The nanobody covered a patch of dihydrofolate reductase from Phyllobacteriaceae where strands, loops and a helical stretch near the C-terminus met. All structures and binding effects here were model predictions, and experiments might show something different.

Target sequence: MKHTVVRVMCAIGQSGQLGLDGGLPWEGNRAPIYRADVARFFELTRGHVLLAGPKTIASVPDYARTDRELVVVRSSMDPEETLSRFAGRIVFIGGGPPVWDAYARFVSHWDITRLPYDGPADRWFNPNWLLGKT

Starting nanobody: QVQLVETGGGLVQPGGSLRLSCTASGFTFSTSIMTWYRQAPGKQRELVAVINGGGDLINYTDSVRGRFTISRDNTKNMVYLQMNSLKPEDTAVYYCNVAFGSSWGQGTQVTVSS

Predicted complex (target, then binder):
């Protein structure tokens, strides 16, 4: 019967950098590799469910808001119950880190792009997520 | 260019111990997430253990928890896997890598013979 397919697609810097000051560590960087990563993300998630925290969902550009299902999650929501609503669908967990903490045990595939960024961050990829842990 | 060299494999009886070593170069080792994988004959490569740059976030797949210990020495660019209480099902080629790295070493064979 139908089940929910749960995936993550995100980018990290060379040391695992995920965020800085509420945004991407490479935010504002015009180099093609960073822009191509954003384009790849929205192309590959088109037609599916994007499940993420409020700030992440708010950051979705206008062109990507009409061709996928956007779902805001909060800490009060039960992850298993939430995911059960999407039977037969692919759900991408879009972060941030607290959302990945809550959903890691359900993720069947991590599609991670390692970008050449080696600068500062205040959020890092948690390697425990690869084993479905926190 | 990322290079990974695994050593320390061998033949051991069930219940025995081995210590694997990995020398890494071609990237900033001290801040990188490091992993151990293994691949048994006829099976896909599986994640065994992970450790972050600072060594304070460590985890294991359930089948090795309590028996294997990952550690690192950032002054030598080395990562280790201490394997105790070895079982025949631990027989595999073991590989280290930087997390999400595309380059692999040749691995080191661990054979647990009953």
């Amino acid at each position: 019967m139908k089940h929910t397919v749960v995936r993550v697609m995100c980018a990290i810097g060379q040391s695992g950098q995920l965020g800085l000051d509420g945004g991407l560590p490479w935010e504002g960087n015009r180099a093609p590799i960073y822009r191509a990563d954003v384009a790849r993300f929205f192309e590959l998630t088109r037609g599916h469910v994007l499940l993420a925290g409020p700030k992440t969902i708010a950051s979705v550009p206008d062109y990507a808001r009409t061709d996928r299902e956007l779902v805001v999650v909060r800490s009060s929501m039960d992850p298993e119950e939430t995911l059960s609503r999407f039977a037969g669908r692919i759900v991408f967990i879009g972060g941030g880190p607290p959302v990945w903490d809550a959903y890691a045990r359900f993720v069947s595939h991590w599609d991670i792009t390692r970008l050449p960024y080696d600068g500062p961050a205040d959020r890092w990829f948690n390697p425990n997520w690869l084993l479905g842990k926190t | 260019q990322v290079q990974l060299v695994e050593t320390g494999g061998g033949l051991v009886q069930p219940g025995g111990s081995l210590r694997l070593s990995c020398t890494a170069s071609g990237f900033t080792f001290s801040t990188s997430i490091m992993t151990w994988y293994r691949q048994a004959p006829g099976k896909q490569r599986e994640l065994v253990a992970v450790i972050n740059g600072g060594g304070d976030l460590i985890n294991y797949t359930d089948s090795v928890r309590g028996r294997f210990t990952i550690s690192r020495d950032n002054t030598k660019n080395m990562v280790y896997l201490q394997m105790n209480s070895l079982k025949p099902e631990d027989t595999a080629v073991y590989y280290c890598n930087v997390a999400f790295g595309s380059s692999w070493g040749q691995g080191t064979q661990v054979t647990v013979s009953s």

Residues were numbered sequentially along each chain, without an antibody numbering scheme. At the start, the binder's I33, V50, N52 and L57 gathered around the target's P127, while its framework residue L47 lay against the target's L130 and L131.

The first candidate swapped N to Q at position 52 in CDR2 and F to W at position 100 in CDR3. N52 had rested on the target's P127, and F100 on its I12, I112, F125 and L130. The predicted consequence was weakened binding. No reliable pose emerged, so crowding by the larger side chains was only a guess.

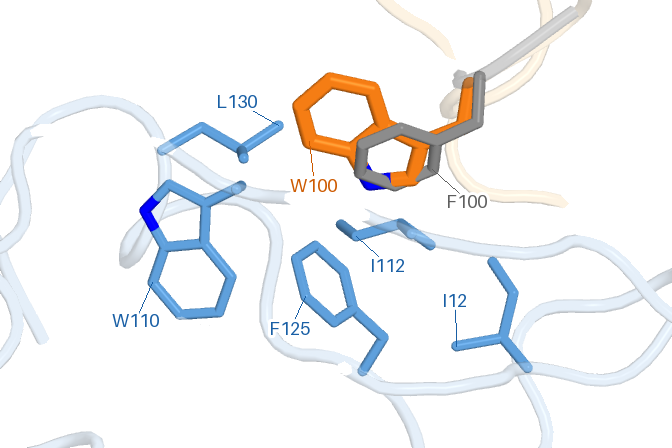
F to W at position 100 near target I12, I112, F125 and L130, with the old side chain gray, the new one orange and target residues blue. Throughout, dashed lines are the polar contacts of just the one model drawn; the text goes by what most predictions agree on, which may be fewer bonds.

The next candidate changed I to L at position 33 in CDR1 and N to G at position 59 in CDR2. I33 had touched the target's F125 and P127; N59 had hydrogen-bonded to its N128 and leaned on L131. The likely effect was that binding got weaker. The pose was uncertain, though glycine could not have supplied that side-chain hydrogen bond.

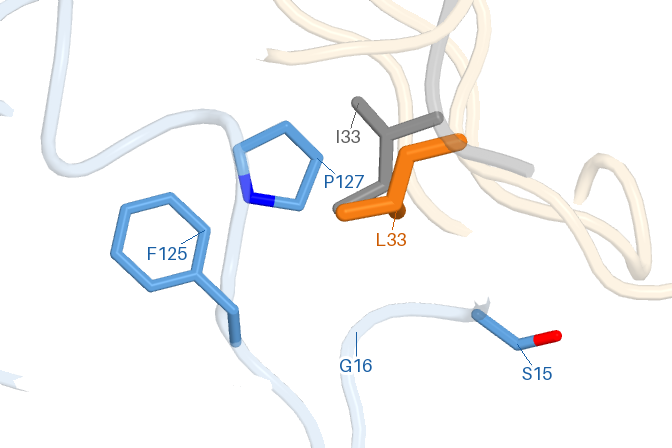
I to L at position 33, beside target F125 and P127.

Another candidate paired L to N at position 57, which had lain on the target's P127, with N to F at position 59, the partner of its N128. Following these swaps, the binder was predicted to bind more weakly. It could not be placed with confidence, but trading away both a nonpolar contact and a hydrogen-bonding group plausibly hurt.

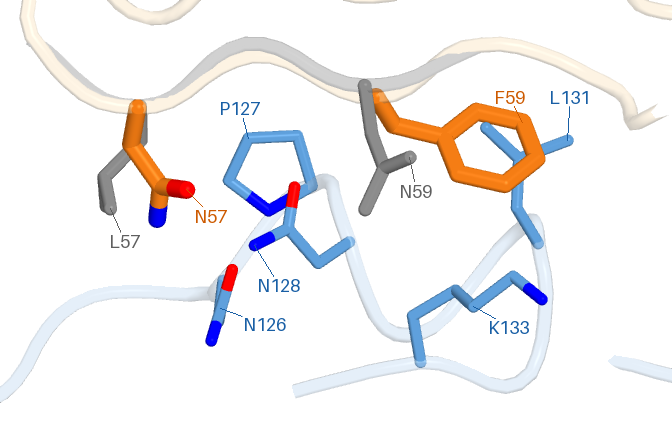
N to F at position 59 and L to N at position 57, laid onto the earlier design's pose near target P127, N128 and L131.

Then came T to K at position 28 in CDR1 and I to R at position 58 in CDR2. T28 had made no lasting contact, and I58 had only grazed the target's N128. The computed consequence was strengthened binding, and this became the best design so far. K28 just reached the target's D118, R58 had no stable partner, and the binder's V98 settled against the target's R114. Charge attraction to D118 may have helped, though neither swap was tested alone.

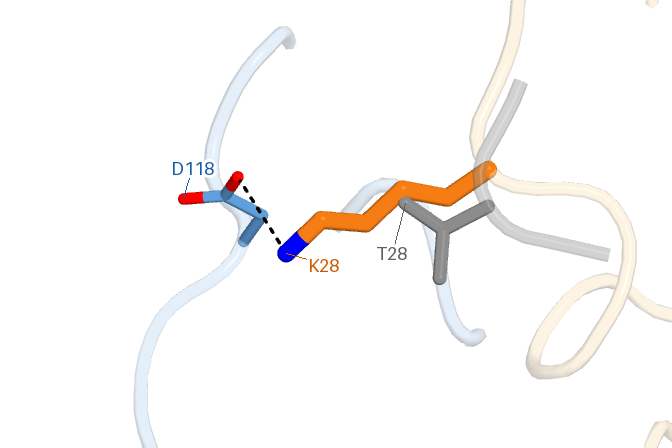
T to K at position 28, with target D118.

A single swap followed, A to V at position 99 in CDR3, where alanine had brushed the target's R114. The likely effect was that binding got much stronger, and the valine was carried forward. It lightly touched the target's I12, R114, F125 and L130, while the binder's F100 shifted from I12 to W110. The branched side chain probably filled this largely nonpolar area better. In this design, K28 also formed a salt bridge with the target's D118.

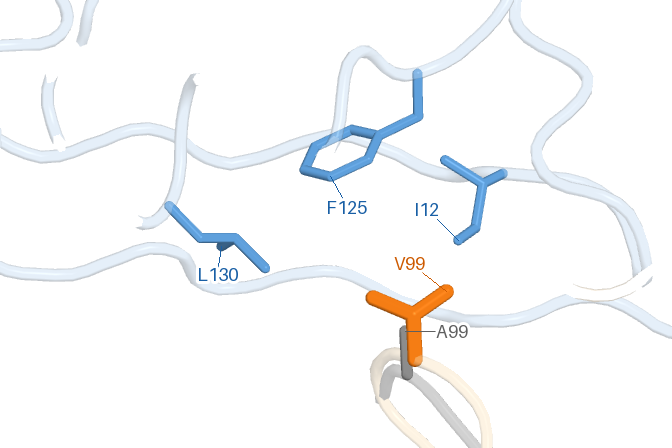
A to V at position 99, among target I12, F125 and L130.

The next candidate combined T to Q at position 31 in CDR1 with N to F at position 59. The old residues had hydrogen-bonded to the target's S15 and N128, respectively. Following the pair, the binder was expected to bind far more weakly. There was no dependable pose; disturbing two polar anchors at once was a possible cause.

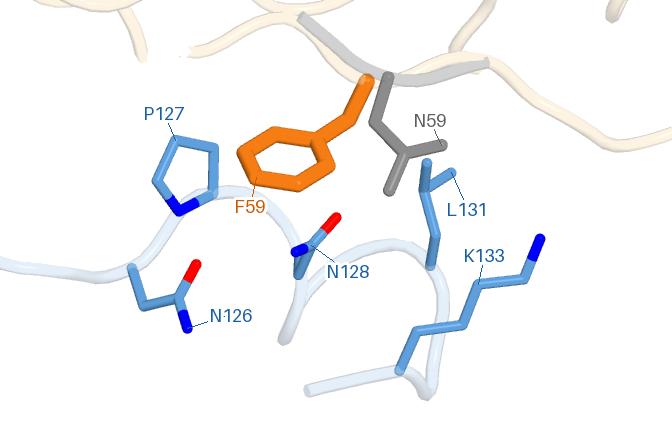
N to F at position 59, near target N128 and L131.

L to D at position 57 replaced a leucine that had rested against the target's P127 and N128. The modelled consequence was weakened binding. Aspartate hydrogen-bonded to N128 but lost the proline contact, suggesting that the new bond did not repay the lost nonpolar packing and the cost of partly burying a charge.

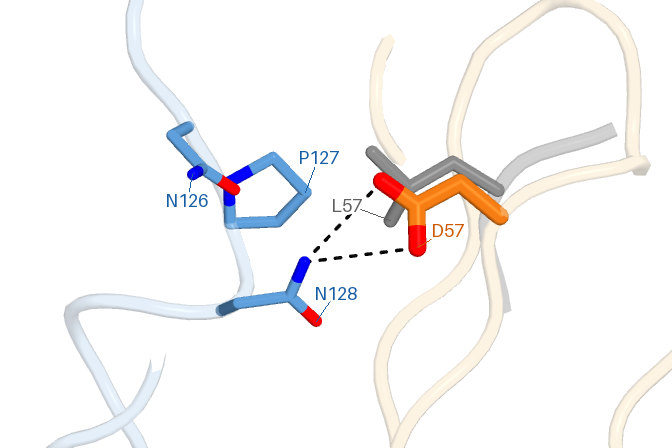
L to D at position 57, beside target P127 and N128.

Next were I to Y at position 33, which had sat on the target's F125 and P127, and V to W at position 98, which had sat on its R114. The likely effect was that binding got much weaker. The model found no convincing placement, perhaps because the rings needed more room than these sites offered.

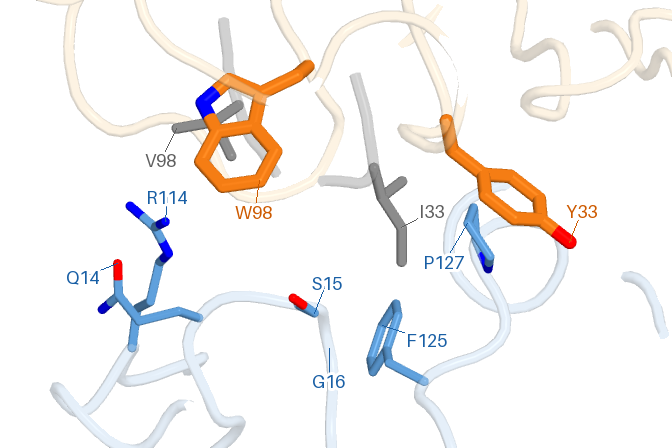
I to Y at position 33 and V to W at position 98, near target R114, F125 and P127.

Another candidate changed F to V at position 27 and I to F at position 33, both in CDR1. F27 had skimmed the target's R114, and I33 had met its F125 and P127. Following these swaps, predicted binding was far weaker. The pose was again unresolved. Leucine, tyrosine and phenylalanine at 33 had all fared poorly, hinting that isoleucine's shape mattered, although each came with a second swap.

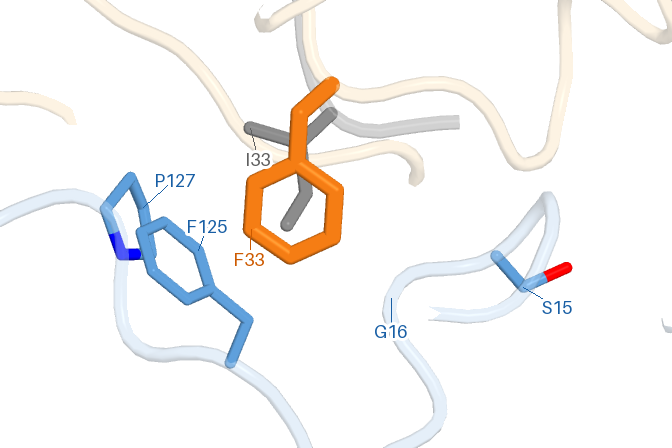
I to F at position 33, beside target F125 and P127.

S to N at position 32 altered a CDR1 residue in faint contact with the target's Q14 and R114. The predicted consequence was greatly weakened binding. Yet asparagine hydrogen-bonded to the Q14 backbone and to R114, and the binder's V99 and F100 also gained contacts with R114. These contacts did not explain the loss.

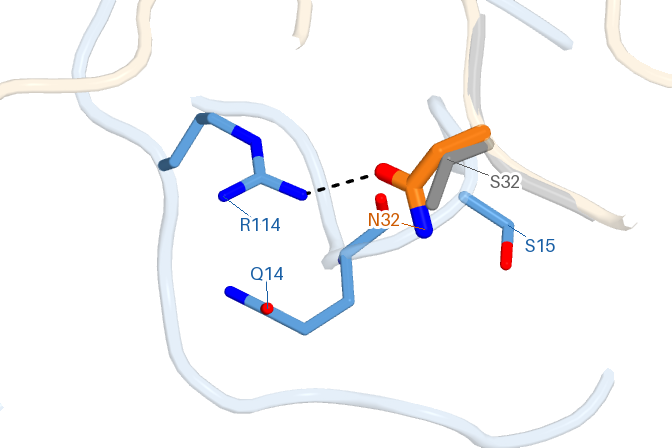
S to N at position 32, with target Q14, S15 and R114.

The next candidate made T to H at position 31 and F to I at position 100. T31 had hydrogen-bonded to the target's S15, and F100 had spanned its W110, I112, F125 and L130. The likely effect was that binding got far weaker. Histidine kept the S15 bond and the binder's S32 gained one to the target's R114, but isoleucine retained only I112. The reduced packing may have contributed, though the histidine could equally have been responsible.

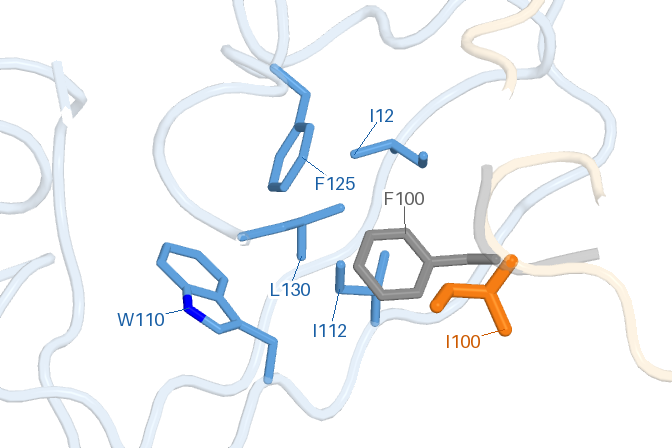
F to I at position 100, near target W110, I112, F125 and L130.

S to T at position 102 changed a CDR3 residue with no persistent target contact. Following this swap, the binder was predicted to bind about as strongly as before, and serine was kept. Threonine also stayed clear of the target, so its extra methyl group presumably mattered little.

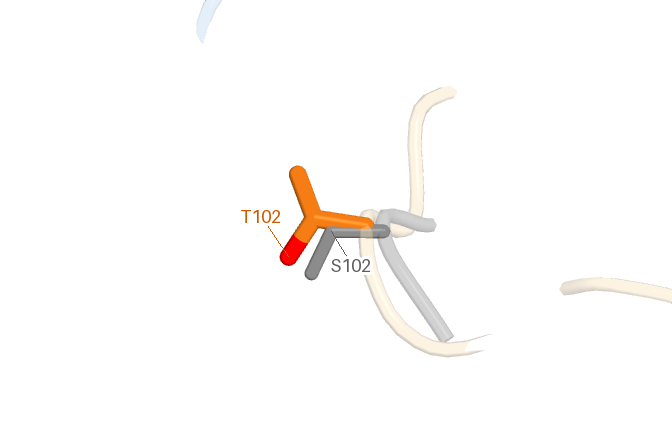
S to T at position 102, with no target residue close enough to draw.

Another candidate took K back to T at position 28 and changed S to G at position 102. K28 had formed the salt bridge with the target's D118, while S102 had no partner. The computed consequence was weakened binding. Neither new residue held a contact. Losing the charge pair was the simplest explanation, though glycine might also have loosened CDR3.

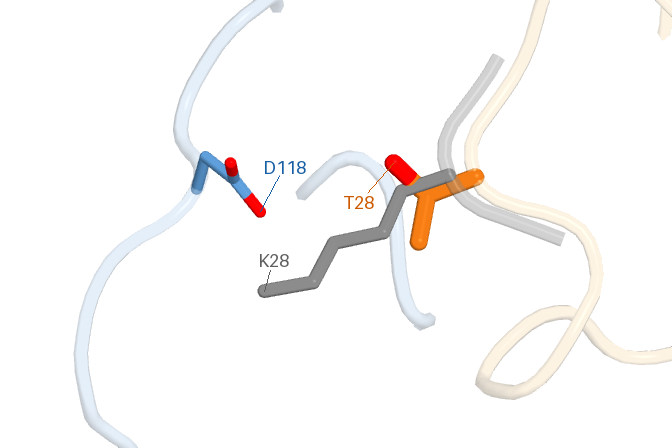
K to T at position 28, with target D118.

K to R at position 28, opposite the target's D118, came with F to L at position 100, which had covered its W110, I112, F125 and L130. The likely effect was that binding got much weaker. Arginine preserved the salt bridge, while leucine lay against I112, T113 and R114. The binder's T31 and S32 gained contacts, but V98 lost its hold on the target's R114. An awkward CDR3 rearrangement was one possible reason.

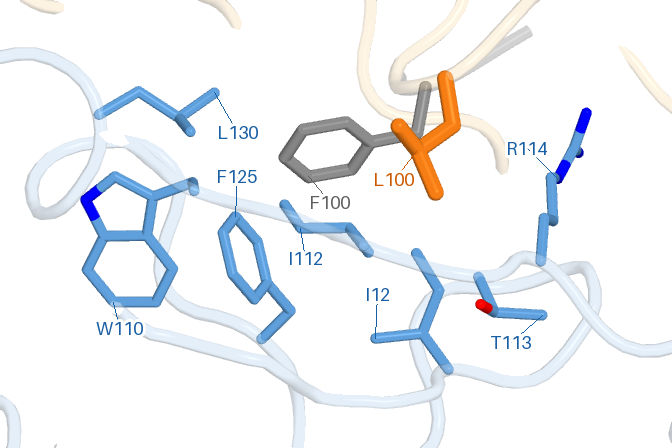
F to L at position 100, near target I112, T113 and R114.

Then L to I at position 57 was combined with F to G at position 100. L57 had touched the target's P127 and N128, and F100 its W110, I112, F125 and L130. Following these swaps, the binder was predicted to bind far more strongly than the best design so far, and both were kept. I57 only brushed P127 and N128, and G100 grazed I112, T113 and R114. Elsewhere, the binder's K28 added a backbone hydrogen bond to R114 and packed against D118, and T31 drew closer to S15. Glycine may have let the loops settle in a way that isoleucine and leucine at 100 had not, but its share could not be separated from that of I57.

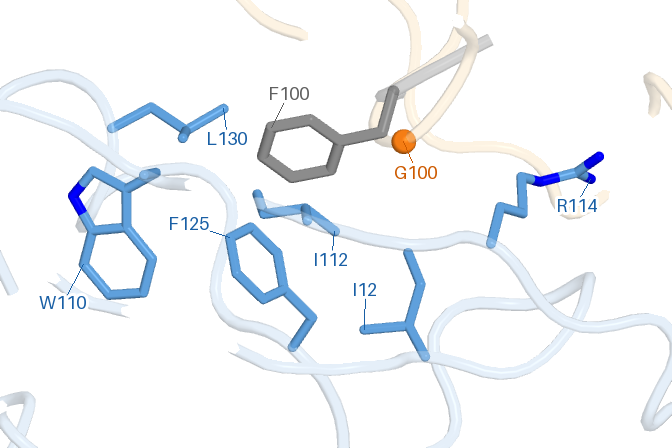
F to G at position 100, near target I112 and R114.

That candidate was the best overall, with a confidently modelled interface and far stronger predicted binding than the start. It carried K28, I57, R58, V99 and G100.

Final sequence: QVQLVETGGGLVQPGGSLRLSCTASGFKFSTSIMTWYRQAPGKQRELVAVINGGGDIRNYTDSVRGRFTISRDNTKNMVYLQMNSLKPEDTAVYYCNVVGGSSWGQGTQVTVSS

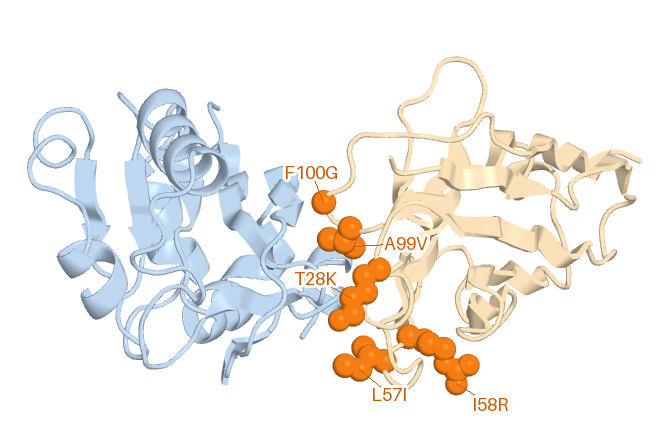
The whole final complex, with the target pale blue, the binder pale orange and side chains that differ from the start as orange spheres.

For this target, the predictions favored a nonpolar core of binder residues: I33 and V50 on the target's P127, I33 also on F125, L47 on L130 and L131, and compact valines at 98 and 99 against R114 and I112. Around it, they favored lysine at 28 facing the target's D118, threonine at 31 bonding to S15, and asparagine at 59 bonding to N128. Glycine at 100 did best, in company with isoleucine at 57. They disfavored aspartate at 57 and asparagine at 32 despite the added hydrogen bonds and, less certainly because the swaps were paired, aromatic rings at 33, 59 or 98 and tryptophan, isoleucine or leucine at 100.